Tuning a nanobody against a Treponema pedis HPt domain

The target is an HPt (histidine phosphotransfer) domain-containing protein from Treponema pedis, possibly shown here as a single domain. Its site is a mostly helical surface, with nonpolar and threonine side chains bordered by charged ones.

Target sequence: MNEPDMLNKNEAIERLGGDEEIYLELLKTFLDVYKNDEKEAAALKFLLQGSAEKIIEDTEVCENVRKEAHKIKGAAYTVGANLLGHAALAIEAFFKDGNTSFNEESSDRLQSLLKEFSDIYEKTIMEIAKCIS

The starting binder is a 117-residue nanobody: QVQLQESGGGLVQAGGSLRLSCKASGITFSDALVTWYRQAPGKERELVALIFFEDYTLTVDSVKGRFTISRDNVQNTVYLEMNNLKPEDTAVYYCNAYVYESDAEYWGQGTQVTVSS

Predicted complex (target, then binder):
């Protein structure tokens, strides 16, 4: 495989009973939530553009980031964006393990997870846009 | 052992309403794609509505505006609110759950919905 598949379409369509029209509606829904919901867009912004240091400074931001990672994980797997789902899972798990005592090593790890997530997210959105257009 | 139990079906007159429930044990619905399907006599099973992680929902055109899917994570239950029911909605309604982490699919036994004209 010369480039990893951002979107495992056939797998996702099969889980929907083979309904390609429903799959296209799922892809549109995936995009529209983050364009039209200021709260969801703000939470996503921390995942895409936030610094680990700023996130771990605020317990409320940590919880919001964890909750958003959980949502994206499920949505990503549903549409067949398995790499994005894995990246979101890793961020969710970072906060779920009771990781409220942060140091430089854990901050660096979170920053690496955020970078990987944002790269995969961008590629995934581009692939979804191709499927809809 | 995983079980999906549908309830809330029955006989209703056209224009009426029903609420179907699907309660899970052995899995957690917040980790799953949950879908309602229906199968009318002599027809193939068709997707009706789905809810995927948290608040993302979708309903098919034939029931859009009439059916609403929702989830209660505390009760580990998914609902299908069916309003303005029509005779063509008569079918056995099935709950389906796909659990991402185990790559496993589960079906309920179905609940009959009959809409009389």
């Amino acid at each position: 495989m010369n480039e990893p598949d951002m979107l495992n379409k056939n797998e996702a369509i099969e889980r929907l009973g083979g309904d390609e029209e429903i799959y296209l509606e799922l892809l549109k829904t995936f995009l529209d939530v983050y364009k039209n919901d200021e709260k969801e867009a703000a939470a996503l912004k921390f995942l895409l553009q936030g610094s680990a240091e700023k996130i771990i400074e605020d317990t409320e931001v940590c919880e919001n980031v964890r909750k958003e990672a959980h949502k994206i994980k499920g949505a990503a797997y549903t549409v067949g964006a398995n790499l994005l789902g894995h990246a979101a899972l890793a961020i969710e798990a970072f906060f779920k393990d009771g990781n409220t005592s942060f140091n430089e090593e854990s901050s660096d790890r979170l920053q690496s997870l955020l970078k990987e997530f944002s790269d995969i997210y961008e590629k995934t959105i581009m692939e979804i846009a191709k499927c809809i257009s | 052992q995983v079980q999906l139990q549908e309830s809330g079906g029955g006989l209703v007159q056209a224009g009426g309403s029903l609420r179907l429930s699907c309660k899970a044990s052995g899995i957690t619905f917040s980790d799953a794609l949950v879908t309602w399907y229906r199968q009318a006599p002599g027809k193939e099973r068709e997707l009706v509505a789905l809810i995927f992680f948290e608040d993302y929902t979708l309903t098919v055109d034939s029931v859009k505006g009439r059916f609403t899917i929702s989830r209660d994570n505390v009760q580990n239950t998914v609902y299908l609110e069916m309003n303005n029911l029509k005779p063509e909605d008569t079918a056995v309604y099935y709950c389906n759950a796909y659990v991402y982490e185990s790559d496993a699919e589960y079906w309920g036994q179905g609940t009959q919905v009959t809409v009389s004209s």

Numbering runs sequentially along each chain, with no antibody scheme applied. Every structure and outcome here is computed, and none is measured.

In the starting model, the binder's CDR2 rests on target residues including L26, T29, V33 and T78. CDR3 meets the target's R15, G74, Y77 and T78, and the framework covers L16 and I22. Each step introduces mutations into the current lead, initially the starting design. Mutations are always in the binder, and the residues they contact are the target's.

Step 1. L50G+F52Y+Y98D is strongly disfavored by the calculation. In the lead, L50 leans on L26, F52 spans L26, T29, A75 and T78, and Y98 lies against R15. The mutant yields no reliable pose, so its contacts cannot be read. Removing a leucine side chain and adding polar groups may weaken the packing, but no single mutation can be blamed.

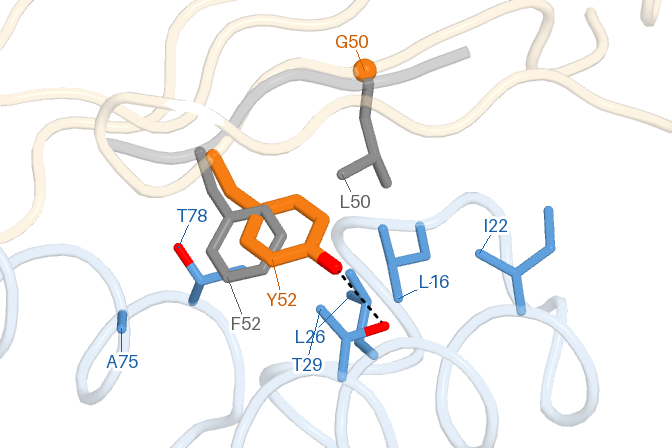
F52Y and L50G near the target's L26, T29 and T78, with old side chains gray, new ones orange and target residues blue. In every panel, a dashed line is a polar contact in that particular model; the text goes by what most predictions agree on, which may be fewer bonds.

Step 2. F52L+Y56I+Y100Q underperforms in silico. Leucine at CDR2 position 52 keeps only T78 of the phenylalanine's partners, while I56 still meets V33. In CDR3, Q100 holds Y77 but gives up G74 and the hydrogen bond to T78. Trading aromatic rings for smaller groups probably leaves too much surface uncovered.

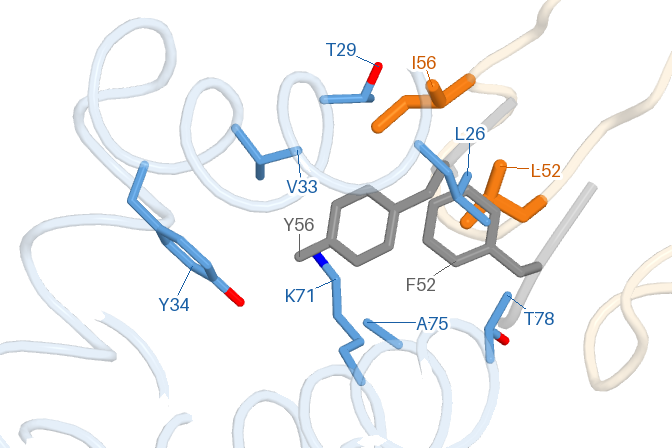
F52L and Y56I beside the target's L26, T29, V33 and T78.

Step 3. F53I outperforms the starting design in silico and becomes the current lead. The CDR2 phenylalanine only grazes K71 and A75, whereas isoleucine settles against V33, Y34 and A75. A compact, branched side chain seems to fit this nonpolar patch better than a flat ring. In the new model, binder F52 also reaches F30 and V79, and binder Y56 hydrogen-bonds to D37.

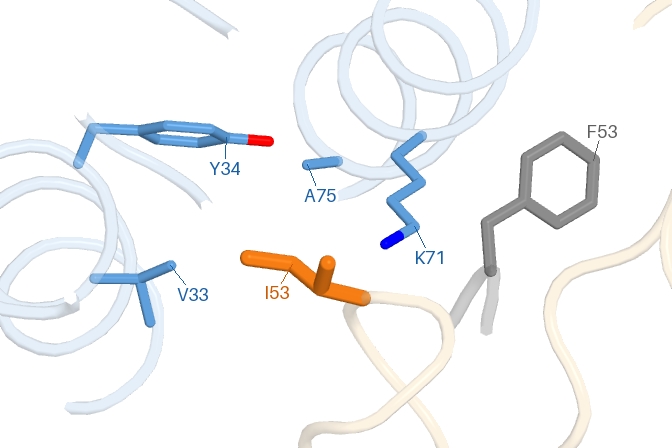
F53I among the target's V33, Y34, K71 and A75, with the old binder laid onto the new pose.

Step 4. With E101D, the calculation is essentially indifferent, and the lead stays. Both acids form a salt bridge from CDR3 to K73, and aspartate also packs against that lysine. Binder Y56 picks up T29 as well. The charge pair apparently tolerates either side-chain length.

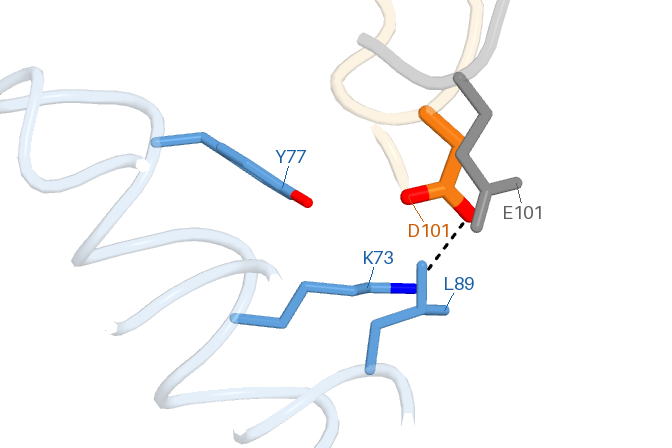
E101D near the target's K73 and Y77.

Step 5. The calculation disfavors Y100P. The lead's tyrosine lies against R15, Y77 and T78 and hydrogen-bonds to the side chain and backbone of T78. Proline, small and without a donor, retains only Y77. Elsewhere, binder E54 gains a salt bridge to K71 and Y56 loses its bond to D37. In this setting, the gains seem not to repay the losses.

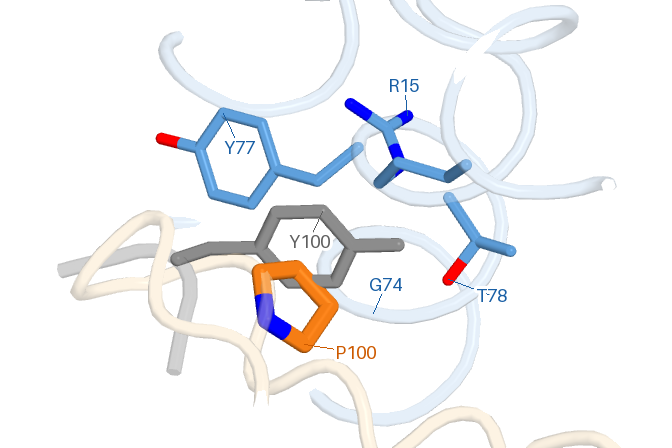
Y100P beside the target's R15, Y77 and T78.

Step 6. L33M+L58M+Y100R underperforms by a wide margin in silico. M33 in CDR1 adds L16 to its T78 contact, while M58 in CDR2 exchanges L26 for I22. R100 finds a salt bridge with E11, but loses the bonds to T78 and brings its positive charge close to R15. That repulsion is a plausible cost, though it is not tested alone.

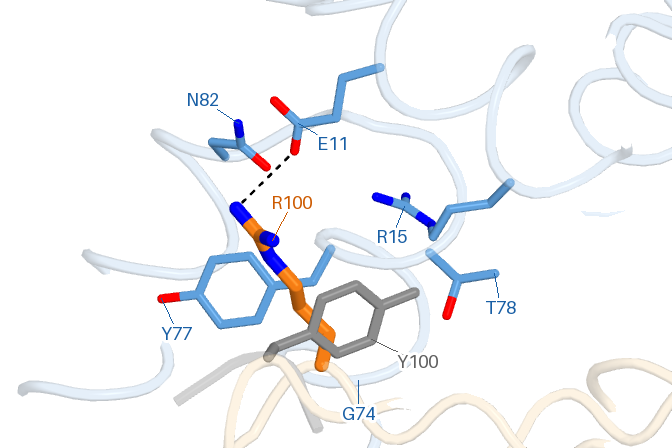
Y100R near the target's E11, R15, Y77 and T78.

Step 7. Y56S is disfavored by the calculation. The tyrosine packs against V33 and D37 and hydrogen-bonds to the latter, while serine merely brushes T29 and V33. Serine keeps a hydroxyl but is probably too short to deliver it or to cover the helix.

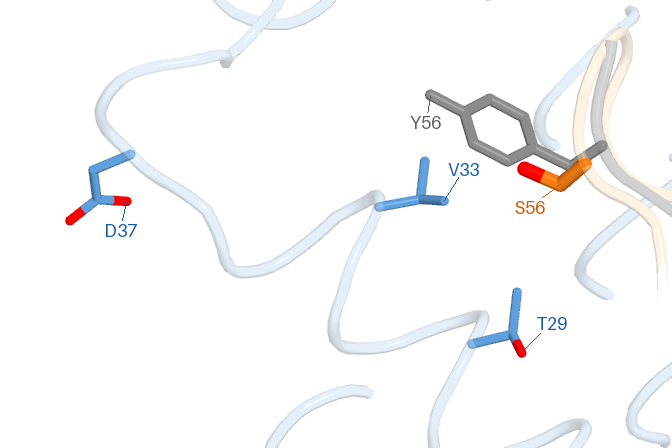
Y56S facing the target's T29, V33 and D37.

Step 8. Y100Q, now on its own, underperforms the current lead in silico. Glutamine keeps Y77 but loses R15 and T78, hydrogen bonds included. Farther away, binder I53 slips off V33 and Y56 loses its bond to D37. A flexible amide appears unable to stand in for the phenol ring here.

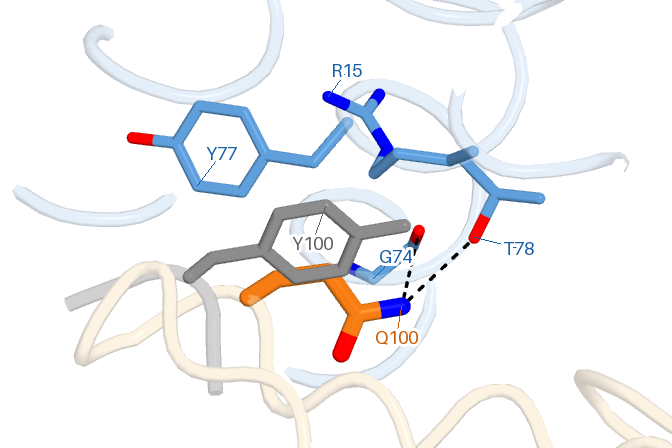
Y100Q near the target's R15, Y77 and T78.

Step 9. The calculation also disfavors L33I. Either isomer touches T78 from CDR1, so the direct contact does not explain the result. However, binder Y100 loses a hydrogen bond to T78, I53 leaves Y34, and the S30 backbone loses its bond to H70. Branching nearer the backbone may nudge the neighboring loops.

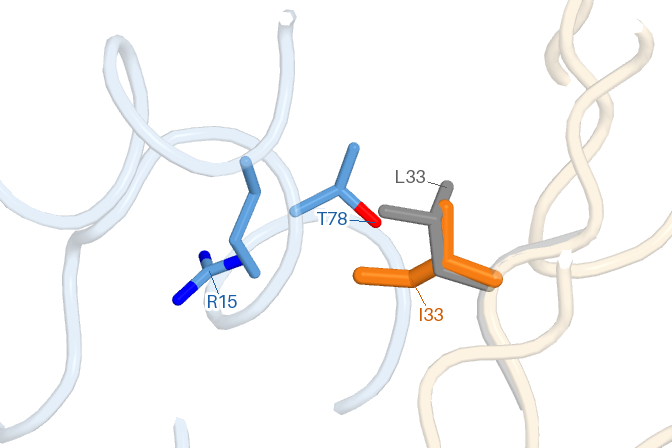
L33I by the target's R15 and T78.

Step 10. D31A+Y56M+T59Y underperforms in silico. Binder positions 31 and 59 hardly reach the target before or after. M56 gives up D37 and lies against V33, Y34 and A75, the patch used by binder I53, which itself loses V33. The two side chains may be competing for the same surface.

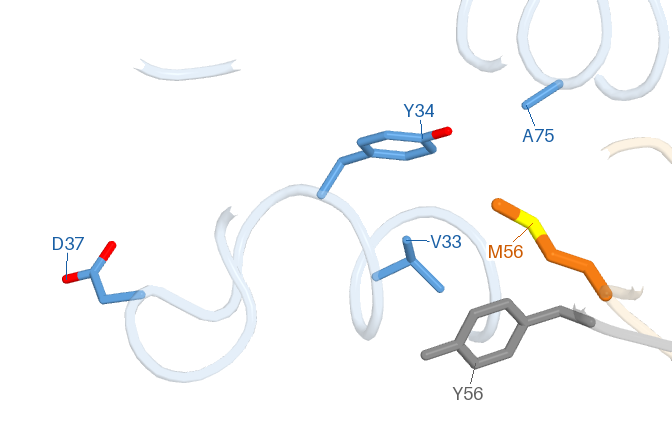
Y56M among the target's V33, Y34, D37 and A75.

Step 11. L33P+F52Y+Y98W is disfavored by the calculation. P33 still touches T78, and W98 still lies against R15. The clearer change is at position 52, where tyrosine keeps L26, T29 and T78 but loses F30, A75 and V79. Its hydroxyl may be unwelcome in this nonpolar hollow, although proline could also distort CDR1.

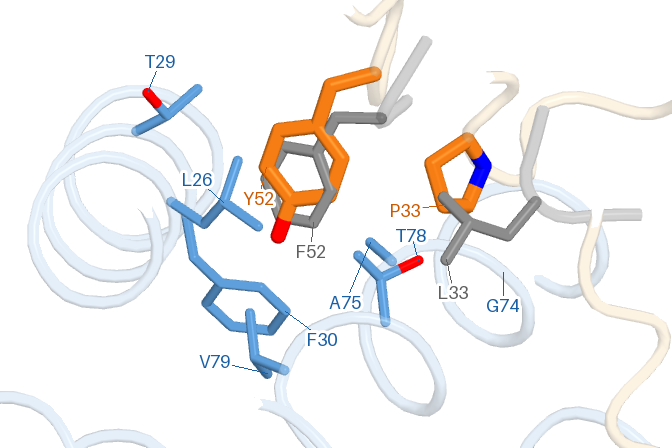
F52Y and L33P with the target's L26, F30, A75, T78 and V79.

Step 12. The calculation heavily disfavors L50Y+Y56F+L58V. Y50 keeps L26 and adds a hydrogen bond to T29, but binder F52 loses its own hold on T29. F56 cannot bond to D37, and the shorter V58 withdraws from E25 and L26. Crowding at one position and a gap at another may together outweigh the new bond.

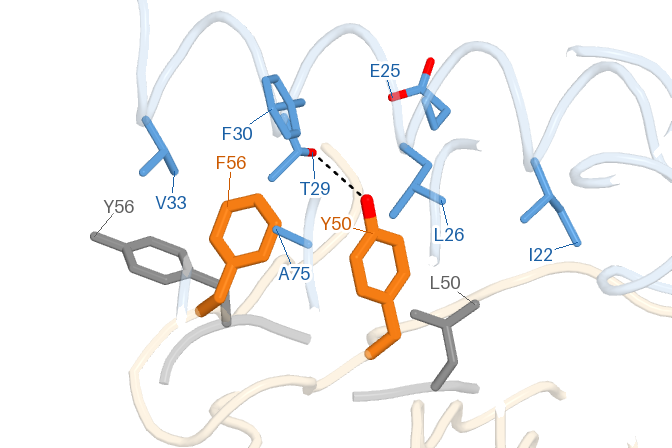
Y56F and L50Y along the target's E25, L26, T29 and V33.

Step 13. In silico, I53L+Y56F+Y98F underperforms. L53 leaves V33 and Y34 for K71 and A75, much like the original phenylalanine. F56 keeps V33 without D37, and F98 stays against R15. The shift hints that position 53 needs a beta-branched side chain, which forks close to the backbone, though the other mutations may contribute.

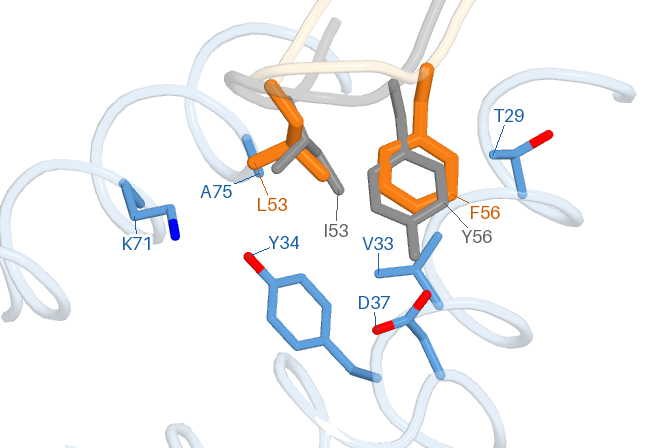
I53L and Y56F near the target's V33, Y34, D37, K71 and A75.

Step 14. E54K+L58I+Y100P is favored by the calculation, and all three mutations pass into the current lead. Reversing the charge at CDR2 position 54 replaces contact with K71 by packing on V33 and E40 and a salt bridge to D37. I58 adds I22 to E25 and L26. P100 rests on G74 and Y77, without the bonds to T78. Since Y100P alone loses in step 5, the gain probably comes from one or both of its companions, or from the combination.

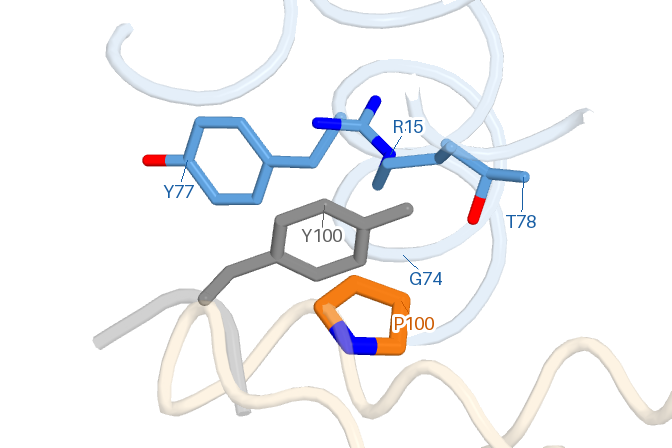
Y100P against the target's G74 and Y77, with R15 and T78 nearby.

Step 15. F52V+Y56F+Y98F underperforms severely in silico. F56 and F98 keep the packing partners of the tyrosines they replace. Valine at 52, however, only skims L26, where phenylalanine covers L26, T29, T78 and V79. Binder L50 and I53 also lose packing. An emptied center is the likeliest cause, and new salt bridges to E40 and E25 do not rescue the design.

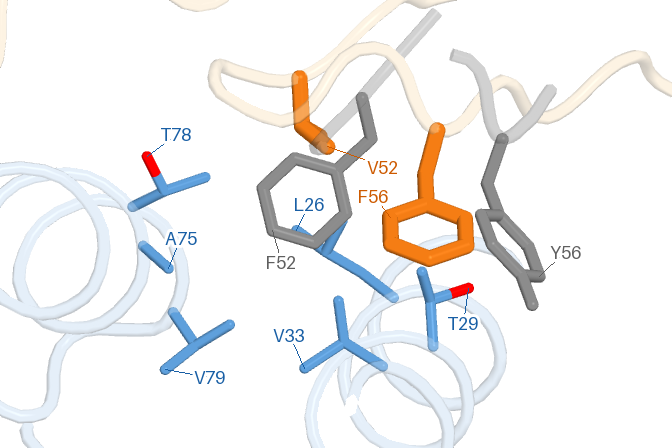
F52V and Y56F over the target's L26, T29, V33, T78 and V79.

Step 16. The calculation favors I53V+Y56K+E105Q, which becomes the current lead. V53, still beta-branched, adds Y34 to V33 and A75. K56 keeps the tyrosine's contacts with T29 and V33, presumably through its long hydrocarbon stem. In CDR3, Q105 packs against R15, which glutamate scarcely reaches. Binder F52 regains F30, and K54 moves its salt bridge from D37 to E40, despite nearing the like-charged K71. The credit cannot be divided among the three mutations.

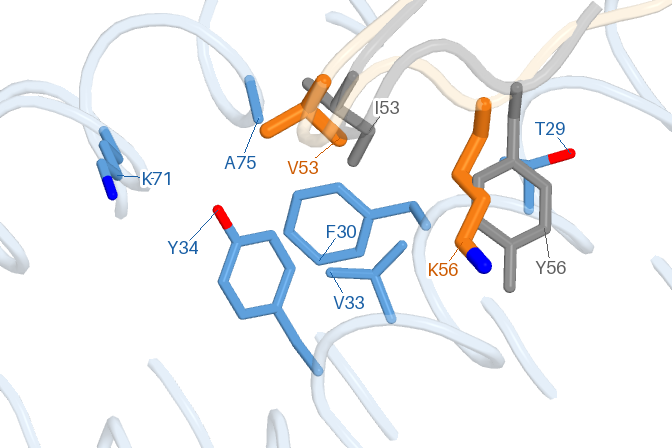
I53V and Y56K beside the target's T29, V33, Y34 and A75.

The lead from step 16 is the best design overall. It carries F53V+E54K+Y56K+L58I+Y100P+E105Q and far outperforms the start in silico, with a confidently predicted interface.

Final sequence: QVQLQESGGGLVQAGGSLRLSCKASGITFSDALVTWYRQAPGKERELVALIFVKDKTITVDSVKGRFTISRDNVQNTVYLEMNNLKPEDTAVYYCNAYVPESDAQYWGQGTQVTVSS

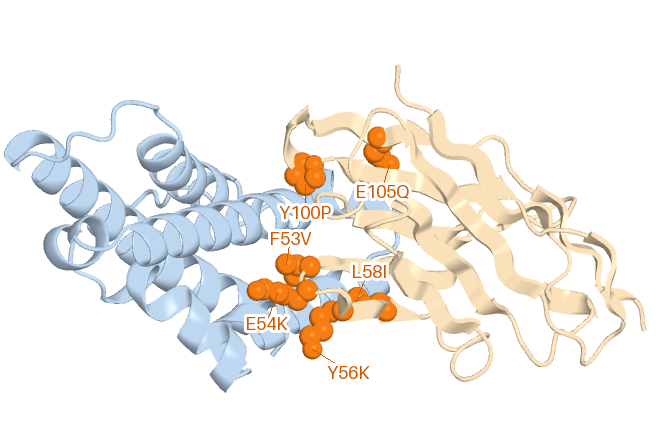
The whole final complex, with the target pale blue, the binder pale orange and side chains that differ from the start as orange spheres.

For this target, the predictions favor a nonpolar center built around binder F52, which fills the hollow lined by L26, T29, F30, A75, T78 and V79. Every design that replaces it fares worse, though always with other mutations present. Beside it, they favor isoleucine or valine at binder position 53, against the target's V33, Y34 and A75. The best design keeps leucine at binder positions 33 and 50 and has isoleucine at 58, covering T78, L26 and I22. Binder framework residues Y37, L47 and V60, never varied, cover the target's L16 and I22.

At the rim, the favored models place binder K54 near the target's acidic D37, E40 and E68, an acid at binder position 101 opposite K73, and binder Y98, D103 and Q105 around R15. Position 56 appears to need a side chain long enough to lie across V33, such as tyrosine or lysine, though length alone is no guarantee. Position 100 suits tyrosine, with proline succeeding only alongside other mutations. The predictions argue against serine at 56, isoleucine at 33, glutamine at 100 and, less directly, positive charge next to the target's R15 or new polar contacts gained at the expense of central packing.